An arginine on one of the target's helices sits in the middle of the site this antibody covers, with two lysines just beyond it and a patch of leucines, asparagines and serines nearby. The target is a helix-turn-helix transcriptional regulator from Eisenbergiella, possibly just one domain of it, and the binder is an antibody Fv. Every structure and outcome here is a computer prediction, and nothing has been measured in the lab.

Target sequence: MNKYHLCHTFKEITGATMLEYLNNVRLSKAHSLLMDTGYSMEEIARETGFSSSLNLSRVFKKAYGMAPTQFRKRKESMR

Starting design: VH: QVQLQQSGAELMKPGASVKISCKATGYTFTKYDIAWVKQRPGHGLEWIGEIDPANGDTNYNEKFKGKATFTADTSSNTAYMQLSSLTSEDSAVYYCARDNIMRLSFDYWGQGTTLTVSS VL: DIQMTQTTSSLSASLGDRVTISCRASQDVRNDVNWYQQKPDGTVKLLIYYANLLHSGVPSRFSGSGSGTDYSLTISNLEQEDIATYFCQQGYELPFTFGGGTKLEIK

Co-folded model of the target and the binder:
């Protein structure tokens, strides 16, 4: 099964490209690490497989409405 | 079908300001950033910066801070770039492009707007 | 700033040829490289994103490869409509930067 056929079938089933789906999975893991650890954005990007902390931050902000560092600050203030 | 339609060519004098528009159709305007790119002969393509239309947040290339200002109007699905204090160095073709952050790429581009700055 | 270098500024090839256009980043960009086609009329289109993924509607004769600092775009079975300038671009860090372009001509 070639990459083109697999990617096309994936999009038909899920409504997203494989990269988009992978980035959503990475976001879930990043959210958990933000809440459960003190890891830096560079460490979280590395642990979750984002290409860079920049791309983690941009993808996260688009999904959650705020930057990861801001998100963590809000959660800490609610303790 | 995604389309970015830019405003027409501009002929300007040094010291003036100009505002270039980029009207988006075929997608939810607030879900994607709008990037701006400059192209001069001999200088290639330069990313000027981008705007998130959902909240107005911007990122500017440091080279263009003070030169370019981005806005977005969600009621008309239109992004704008204003260039101030024009010089001959601002003569270029300017593109808007949709930044698909989930795909890490500029996936659709406007047709370009030619700006000529001359005395 | 990350410098993207396309050492070949212009390239001549025949219809039906396979051509490869190279792009080198000044540091590891972890596959965060895109390829764009600019036609002579100024129209710009995304071809390849994330080093090797084909954008929707792009012919399969276009492909991307590479990793680390070295990336390439390959056009197989060259057609007349492929007359264009090709740019690489890194999305790894701000400011996003482009290669200088490679102009492809058909002889």

Antibody residues carry H: for heavy chain or L: for light chain and are numbered sequentially along each chain. Target residues have no prefix. At the start, that arginine, R58, pairs with H:E50 and H:D99, while heavy-chain aspartates meet K61 and K62. The light chain covers L19, S51, S52, L54 and N55. Each step is compared with the parent sequence, the best design up to that point.

What is the call on H:Y32F with L:R30N: keep, cut, or indifferent?

Prediction: Indifferent. Binding is about flat, and the parent sequence stays. H:32 in CDR-H1 only grazes K62, with or without its hydroxyl. In CDR-L1, L:R30 packs on S51 and hydrogen bonds to the backbone of F50 and S51. Asparagine keeps just the S51 bond, so the arginine's extra reach seems to add little.

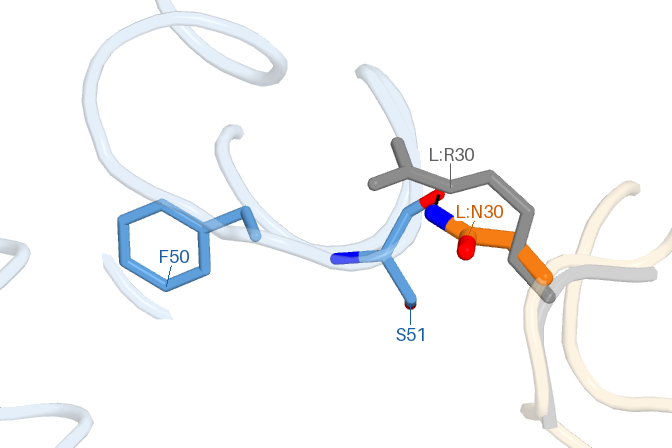
Close-up of L:R30N near F50 and S51, with the old side chain gray, the new one orange and target residues blue. Each close-up shows one of several predicted models, with close polar atoms joined by dashes; the text goes by what most predictions agree on, which may be fewer bonds.

Is H:N55D with H:I101V a gain or a loss for binding?

Prediction: Seemingly a gain, and both mutations enter the parent sequence. In CDR-H2, H:N55 hardly reaches K61, whereas aspartate forms a salt bridge with it. In CDR-H3, the smaller valine keeps isoleucine's packing on R58 and V59 and adds K62. Salt bridges also appear from H:D33 to R58 and from H:D52 to K61. Another acid suits this basic patch, though either mutation could be responsible.

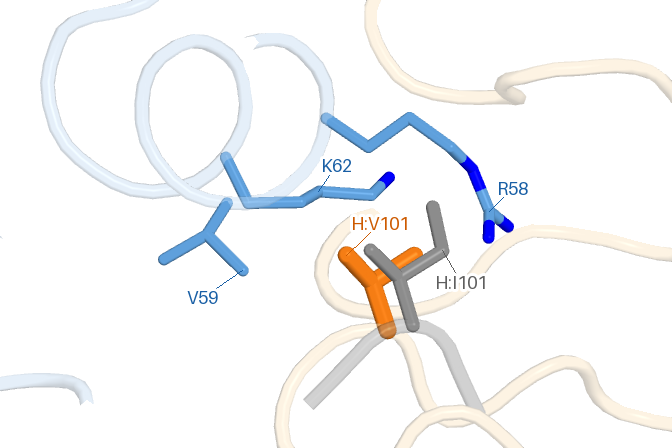
H:I101V beside R58, V59 and K62.

Does H:M102F with L:F96D leave affinity intact?

Prediction: No, affinity drops sharply, and neither is kept. L:F96 in CDR-L3 packs against L54 and R58, but aspartate finds no stable contact, even with that arginine to attract it. H:F102 retains methionine's backbone hydrogen bond to N23 and its packing on V59, while trading packing on N23 for K62. H:R103 also stops packing on E20. Replacing an interface ring with an unpaired charge is a plausible cost, but the two effects can't be separated.

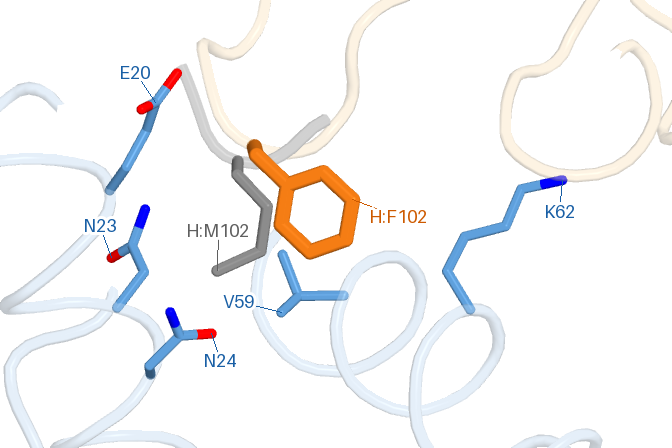
H:M102F among E20, N23, N24, V59 and K62.

With H:K31F and H:R103E, is binding tightened or loosened?

Prediction: Seemingly neither, so the parent sequence is unchanged. H:31 skims K62 as either residue. H:R103 in CDR-H3 forms a salt bridge with E20 but also lies near the positive K11. Glutamate instead packs on and hydrogen bonds to T17, while facing a like charge in E20, and the H:D33 bridge to R58 disappears. With both charges present on the target here, each side chain may get a mixed deal.

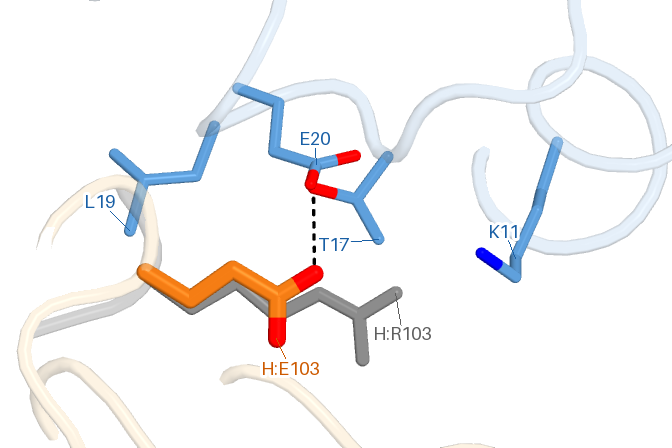
H:R103E near K11, T17, L19 and E20.

Which label fits H:Y32Q, H:D52I, L:S56L and L:F96Y together: beneficial, detrimental, or neutral?

Prediction: Detrimental, and the set is dropped. H:D52 in CDR-H2 bridges both K61 and K62, while isoleucine can only rest against K61. L:Y96 still packs on L54 but meets R58 through a hydrogen bond in place of packing. H:32 stays marginal, and L:56 loses a faint contact with K11. The missing acid is the likeliest culprit, although it isn't tested alone.

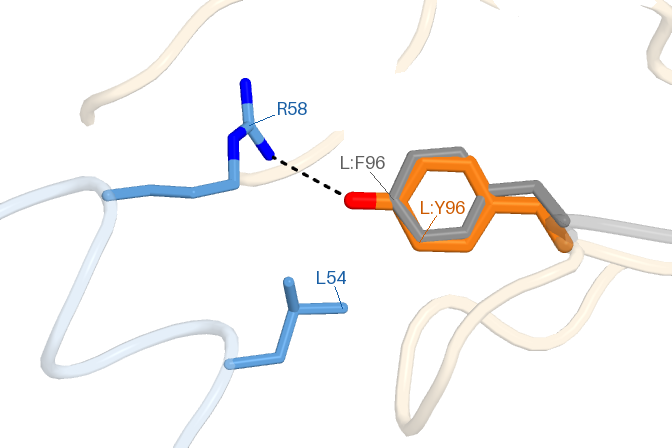
L:F96Y next to L54 and R58.

Does L:D32Y lose or gain affinity relative to the parent sequence?

Prediction: It loses a great deal and is discarded. L:D32 in CDR-L1 hydrogen bonds to S51 and N55, whereas the much longer tyrosine reaches R26. The neighbors shift too: H:L104 leaves N55, L:Y92 moves its backbone bond from S52 to S51, and H:M102 picks up L27. That spread of changes suggests the ring is too bulky for this spot and unsettles the fit around it.

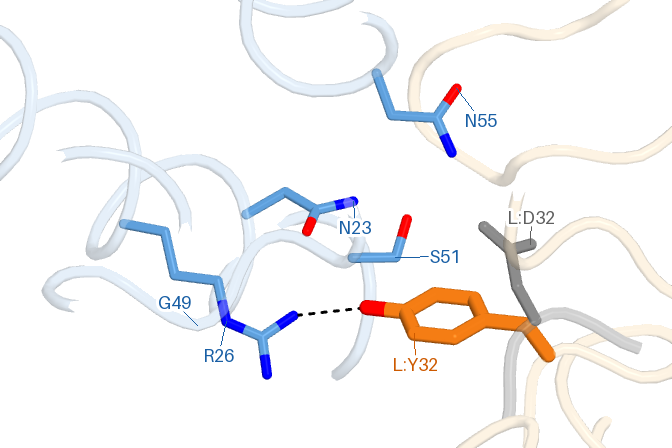
L:D32Y among N23, R26, G49, S51 and N55.

Keep, cut, or indifferent: how does L:E93G fare?

Prediction: Indifferent. Binding holds level, and the glutamate stays. This CDR-L3 position has only a glancing contact with L54 before and after. Since the whole side chain can go without much effect, it probably contributes little to the interface.

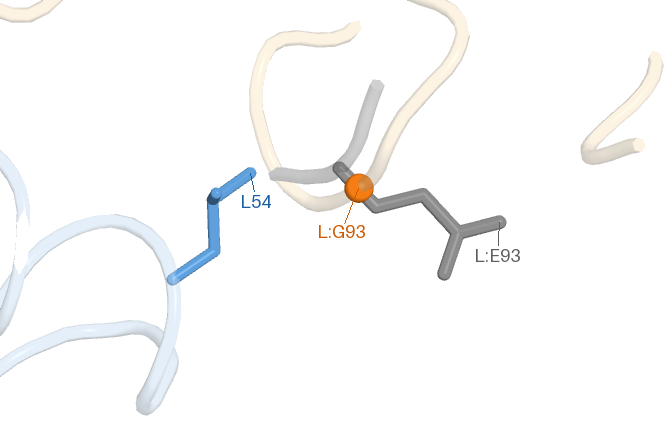
L:E93G near L54.

Would L:L94A be a gain or a loss for binding?

Prediction: Seemingly a loss, so the leucine remains. L:L94 in CDR-L3 packs directly on L54, and alanine scarcely reaches it. A new backbone hydrogen bond from H:T30 to K62 doesn't make up the difference. The target's leucine appears to need a nonpolar partner long enough to cover it.

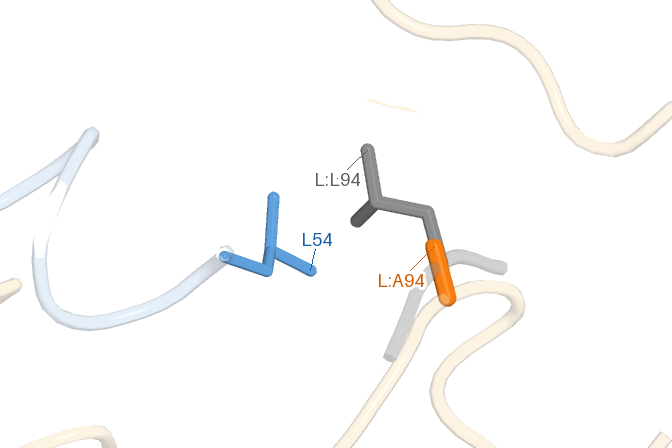
L:L94A facing L54.

Is affinity intact after L:S56N?

Prediction: Yes, it is essentially unchanged, and the mutation isn't adopted. Serine in CDR-L2 just brushes K11, and asparagine makes a hydrogen bond to it. A bond at the rim of an interface competes with water, which may be why it buys so little.

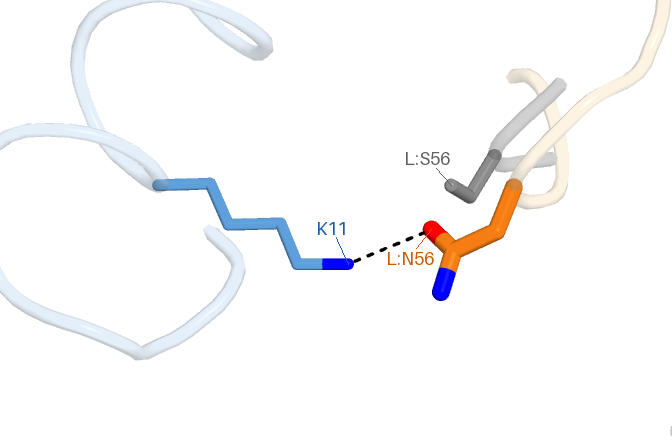
L:S56N beside K11.

Do H:V101I, H:M102F, L:L53K and L:Y92S together tighten or loosen binding?

Prediction: They loosen it considerably, by the look of it, and none is kept. Lysine at L:53 in CDR-L2 gives up leucine's packing on L19. Serine at L:92 in CDR-L3 loses tyrosine's packing on S51 and S52 and the backbone bond to S52. In CDR-H3, H:I101 no longer packs on V59, and H:F102 packs on E20 in place of N23. Lost packing in several places could explain the drop. H:M102F has now been in two poor variants, but never by itself.

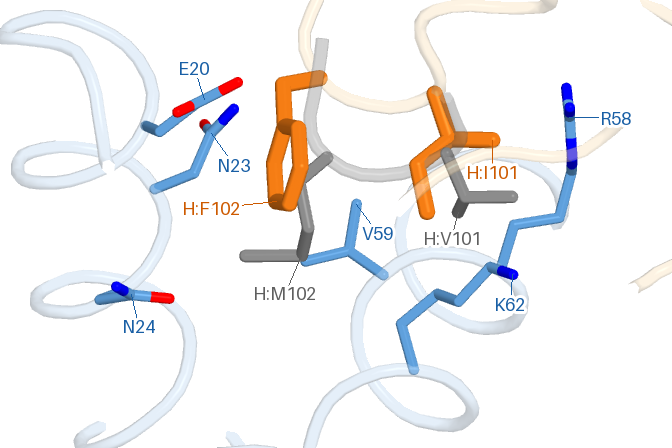
H:M102F and H:V101I near E20, N23, N24, R58, V59 and K62.

Is L:G91V beneficial, detrimental, or neutral?

Prediction: Beneficial, and it joins the parent sequence. This CDR-L3 residue hydrogen bonds to N55 through its backbone as either glycine or valine, so the contacts don't explain the gain. Valine is much less flexible and may steady the loop in a useful shape.

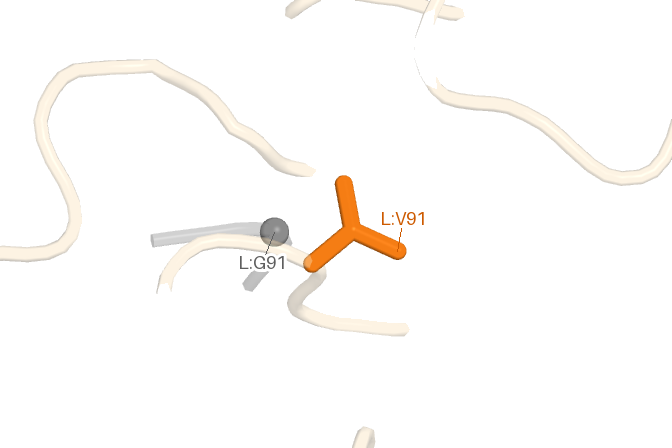
L:G91V, with no target residue close enough to be drawn.

With H:D99V, H:L104I, L:R30L and L:Y92F, does the design lose or gain affinity?

Prediction: It loses heavily, and all four are dropped. H:D99 in CDR-H3 forms a salt bridge with R58, which valine hardly contacts. The other changes look milder. H:I104 still packs on N55, L:L30 packs on S51 but loses the hydrogen bond to its backbone, and L:F92 keeps the contacts with S52 while adding S51. Taking a countercharge from the central arginine is the leading suspect, though the group can't prove it.

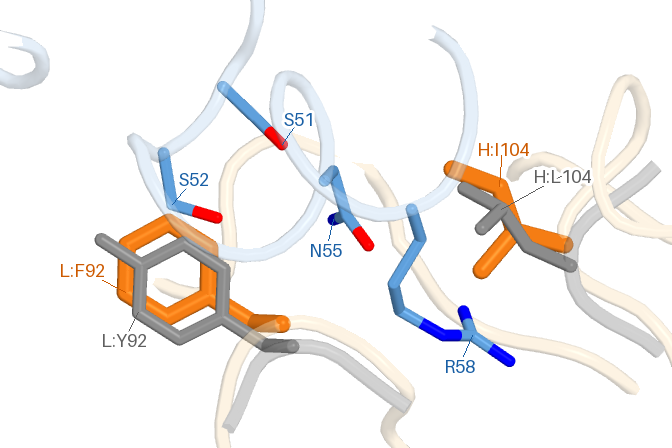
L:Y92F and H:L104I near S51, S52, N55 and R58.

What is the verdict on L:Y49R with L:L53V: keep, cut, or indifferent?

Prediction: Cut, because binding worsens. The framework residue L:Y49 and L:L53 in CDR-L2 both pack on L19, and neither replacement holds a contact with the target. L:R30 also stops packing on S51. Arginine is a poor match for a leucine and valine may be too short, so the pair probably leaves L19 less well covered.

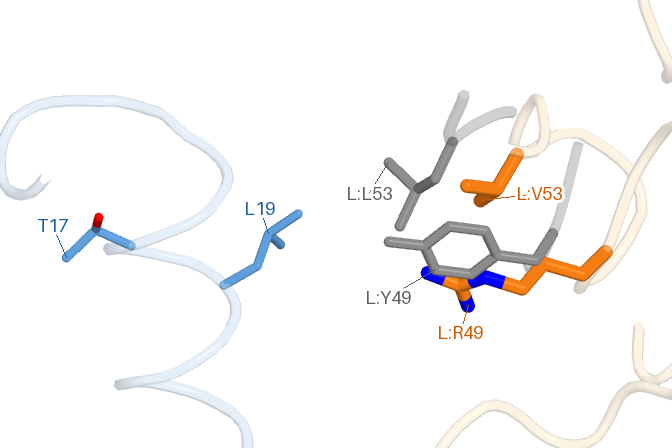
L:Y49R and L:L53V near T17 and L19.

Do H:Y32K, L:V29I, L:D32P and L:Y92L add up to a gain or a loss?

Prediction: Seemingly a gain, and all four are carried forward. L:P32 gives up aspartate's hydrogen bonds to S51 and N55 and packs on S51 instead. L:L92 keeps the backbone bond and packing at S52 and also packs on S51. L:I29 edges toward S51, L:R30 stops packing there, and H:32 remains at the fringe of K62.

No one mutation can claim the gain, but compact nonpolar side chains seem to suit the serine loop. The aspartate's hydrogen bonds appear dispensable here, which supports bulk as the trouble with L:D32Y.

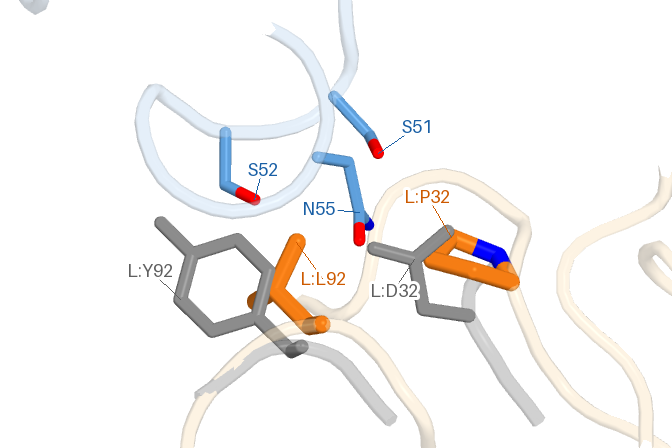
L:Y92L and L:D32P beside S51, S52 and N55.

Does affinity survive H:K32R, H:D33N, H:D99M and L:Y50D?

Prediction: No, it falls steeply, and the parent sequence stands. The variant can't be placed reliably on the target, so its new contacts are unknown. In the parent sequence, H:D33 pairs with K62, H:D99 pairs with R58, L:Y50 packs on L19, and H:K32 is peripheral. Removing two acids from the basic patch while putting a charge beside L19 could well do damage on both sides.

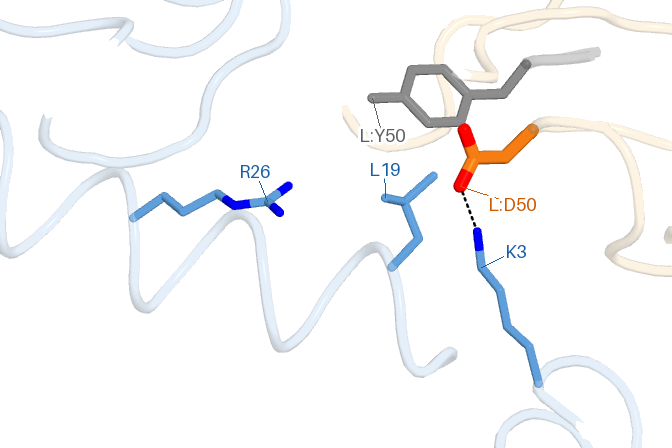
L:Y50D with K3, L19 and R26.

With H:D99E, is binding tighter or looser?

Prediction: Much looser, by the look of it, so aspartate stays. Both acids form a salt bridge with R58, and the contacts alone don't account for the drop. Glutamate's extra methylene may crowd the site or strain CDR-H3. Valine and methionine here also belong to poor variants, but this isolated change suggests that length matters even when the charge is preserved.

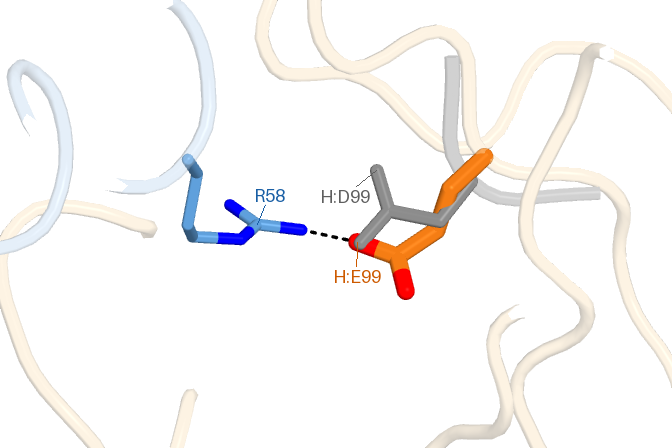
H:D99E facing R58.

The best design overall carries H:Y32K, H:N55D, H:I101V, L:V29I, L:D32P, L:G91V and L:Y92L. It is predicted to bind far better than the start, with moderate confidence in the modelled interface.

Final design: VH: QVQLQQSGAELMKPGASVKISCKATGYTFTKKDIAWVKQRPGHGLEWIGEIDPADGDTNYNEKFKGKATFTADTSSNTAYMQLSSLTSEDSAVYYCARDNVMRLSFDYWGQGTTLTVSS VL: DIQMTQTTSSLSASLGDRVTISCRASQDIRNPVNWYQQKPDGTVKLLIYYANLLHSGVPSRFSGSGSGTDYSLTISNLEQEDIATYFCQQVLELPFTFGGGTKLEIK

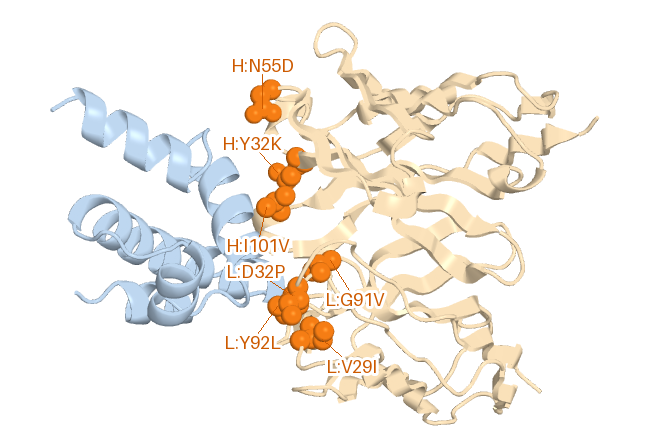
The whole final complex, with the target pale blue, the binder pale orange and side chains that differ from the start as orange spheres.

The predictions favor a binder that meets R58, K61 and K62 with acids: H:D33, H:E50, H:D52, H:D55, H:D57 and, above all, a short aspartate at H:99. Beside them they favor nonpolar packing, with H:V101 and H:M102 on V59, L:L94 and L:F96 on L54, and L:Y49, L:Y50 and L:L53 on L19. Around S51, S52 and N55, the preferred design has a compact proline at L:32, with valine at L:91 and leucine at L:92 making backbone hydrogen bonds. H:31, H:32, H:103, L:30, L:56 and L:93 look more forgiving.

The clearest things to avoid, each tested alone, are a longer acid at H:99, a bulky ring at L:32 and a shortened side chain at L:94. Grouped mutations also argue against stripping acids from the basic patch, placing charges against L19 or L54, and using phenylalanine at H:102.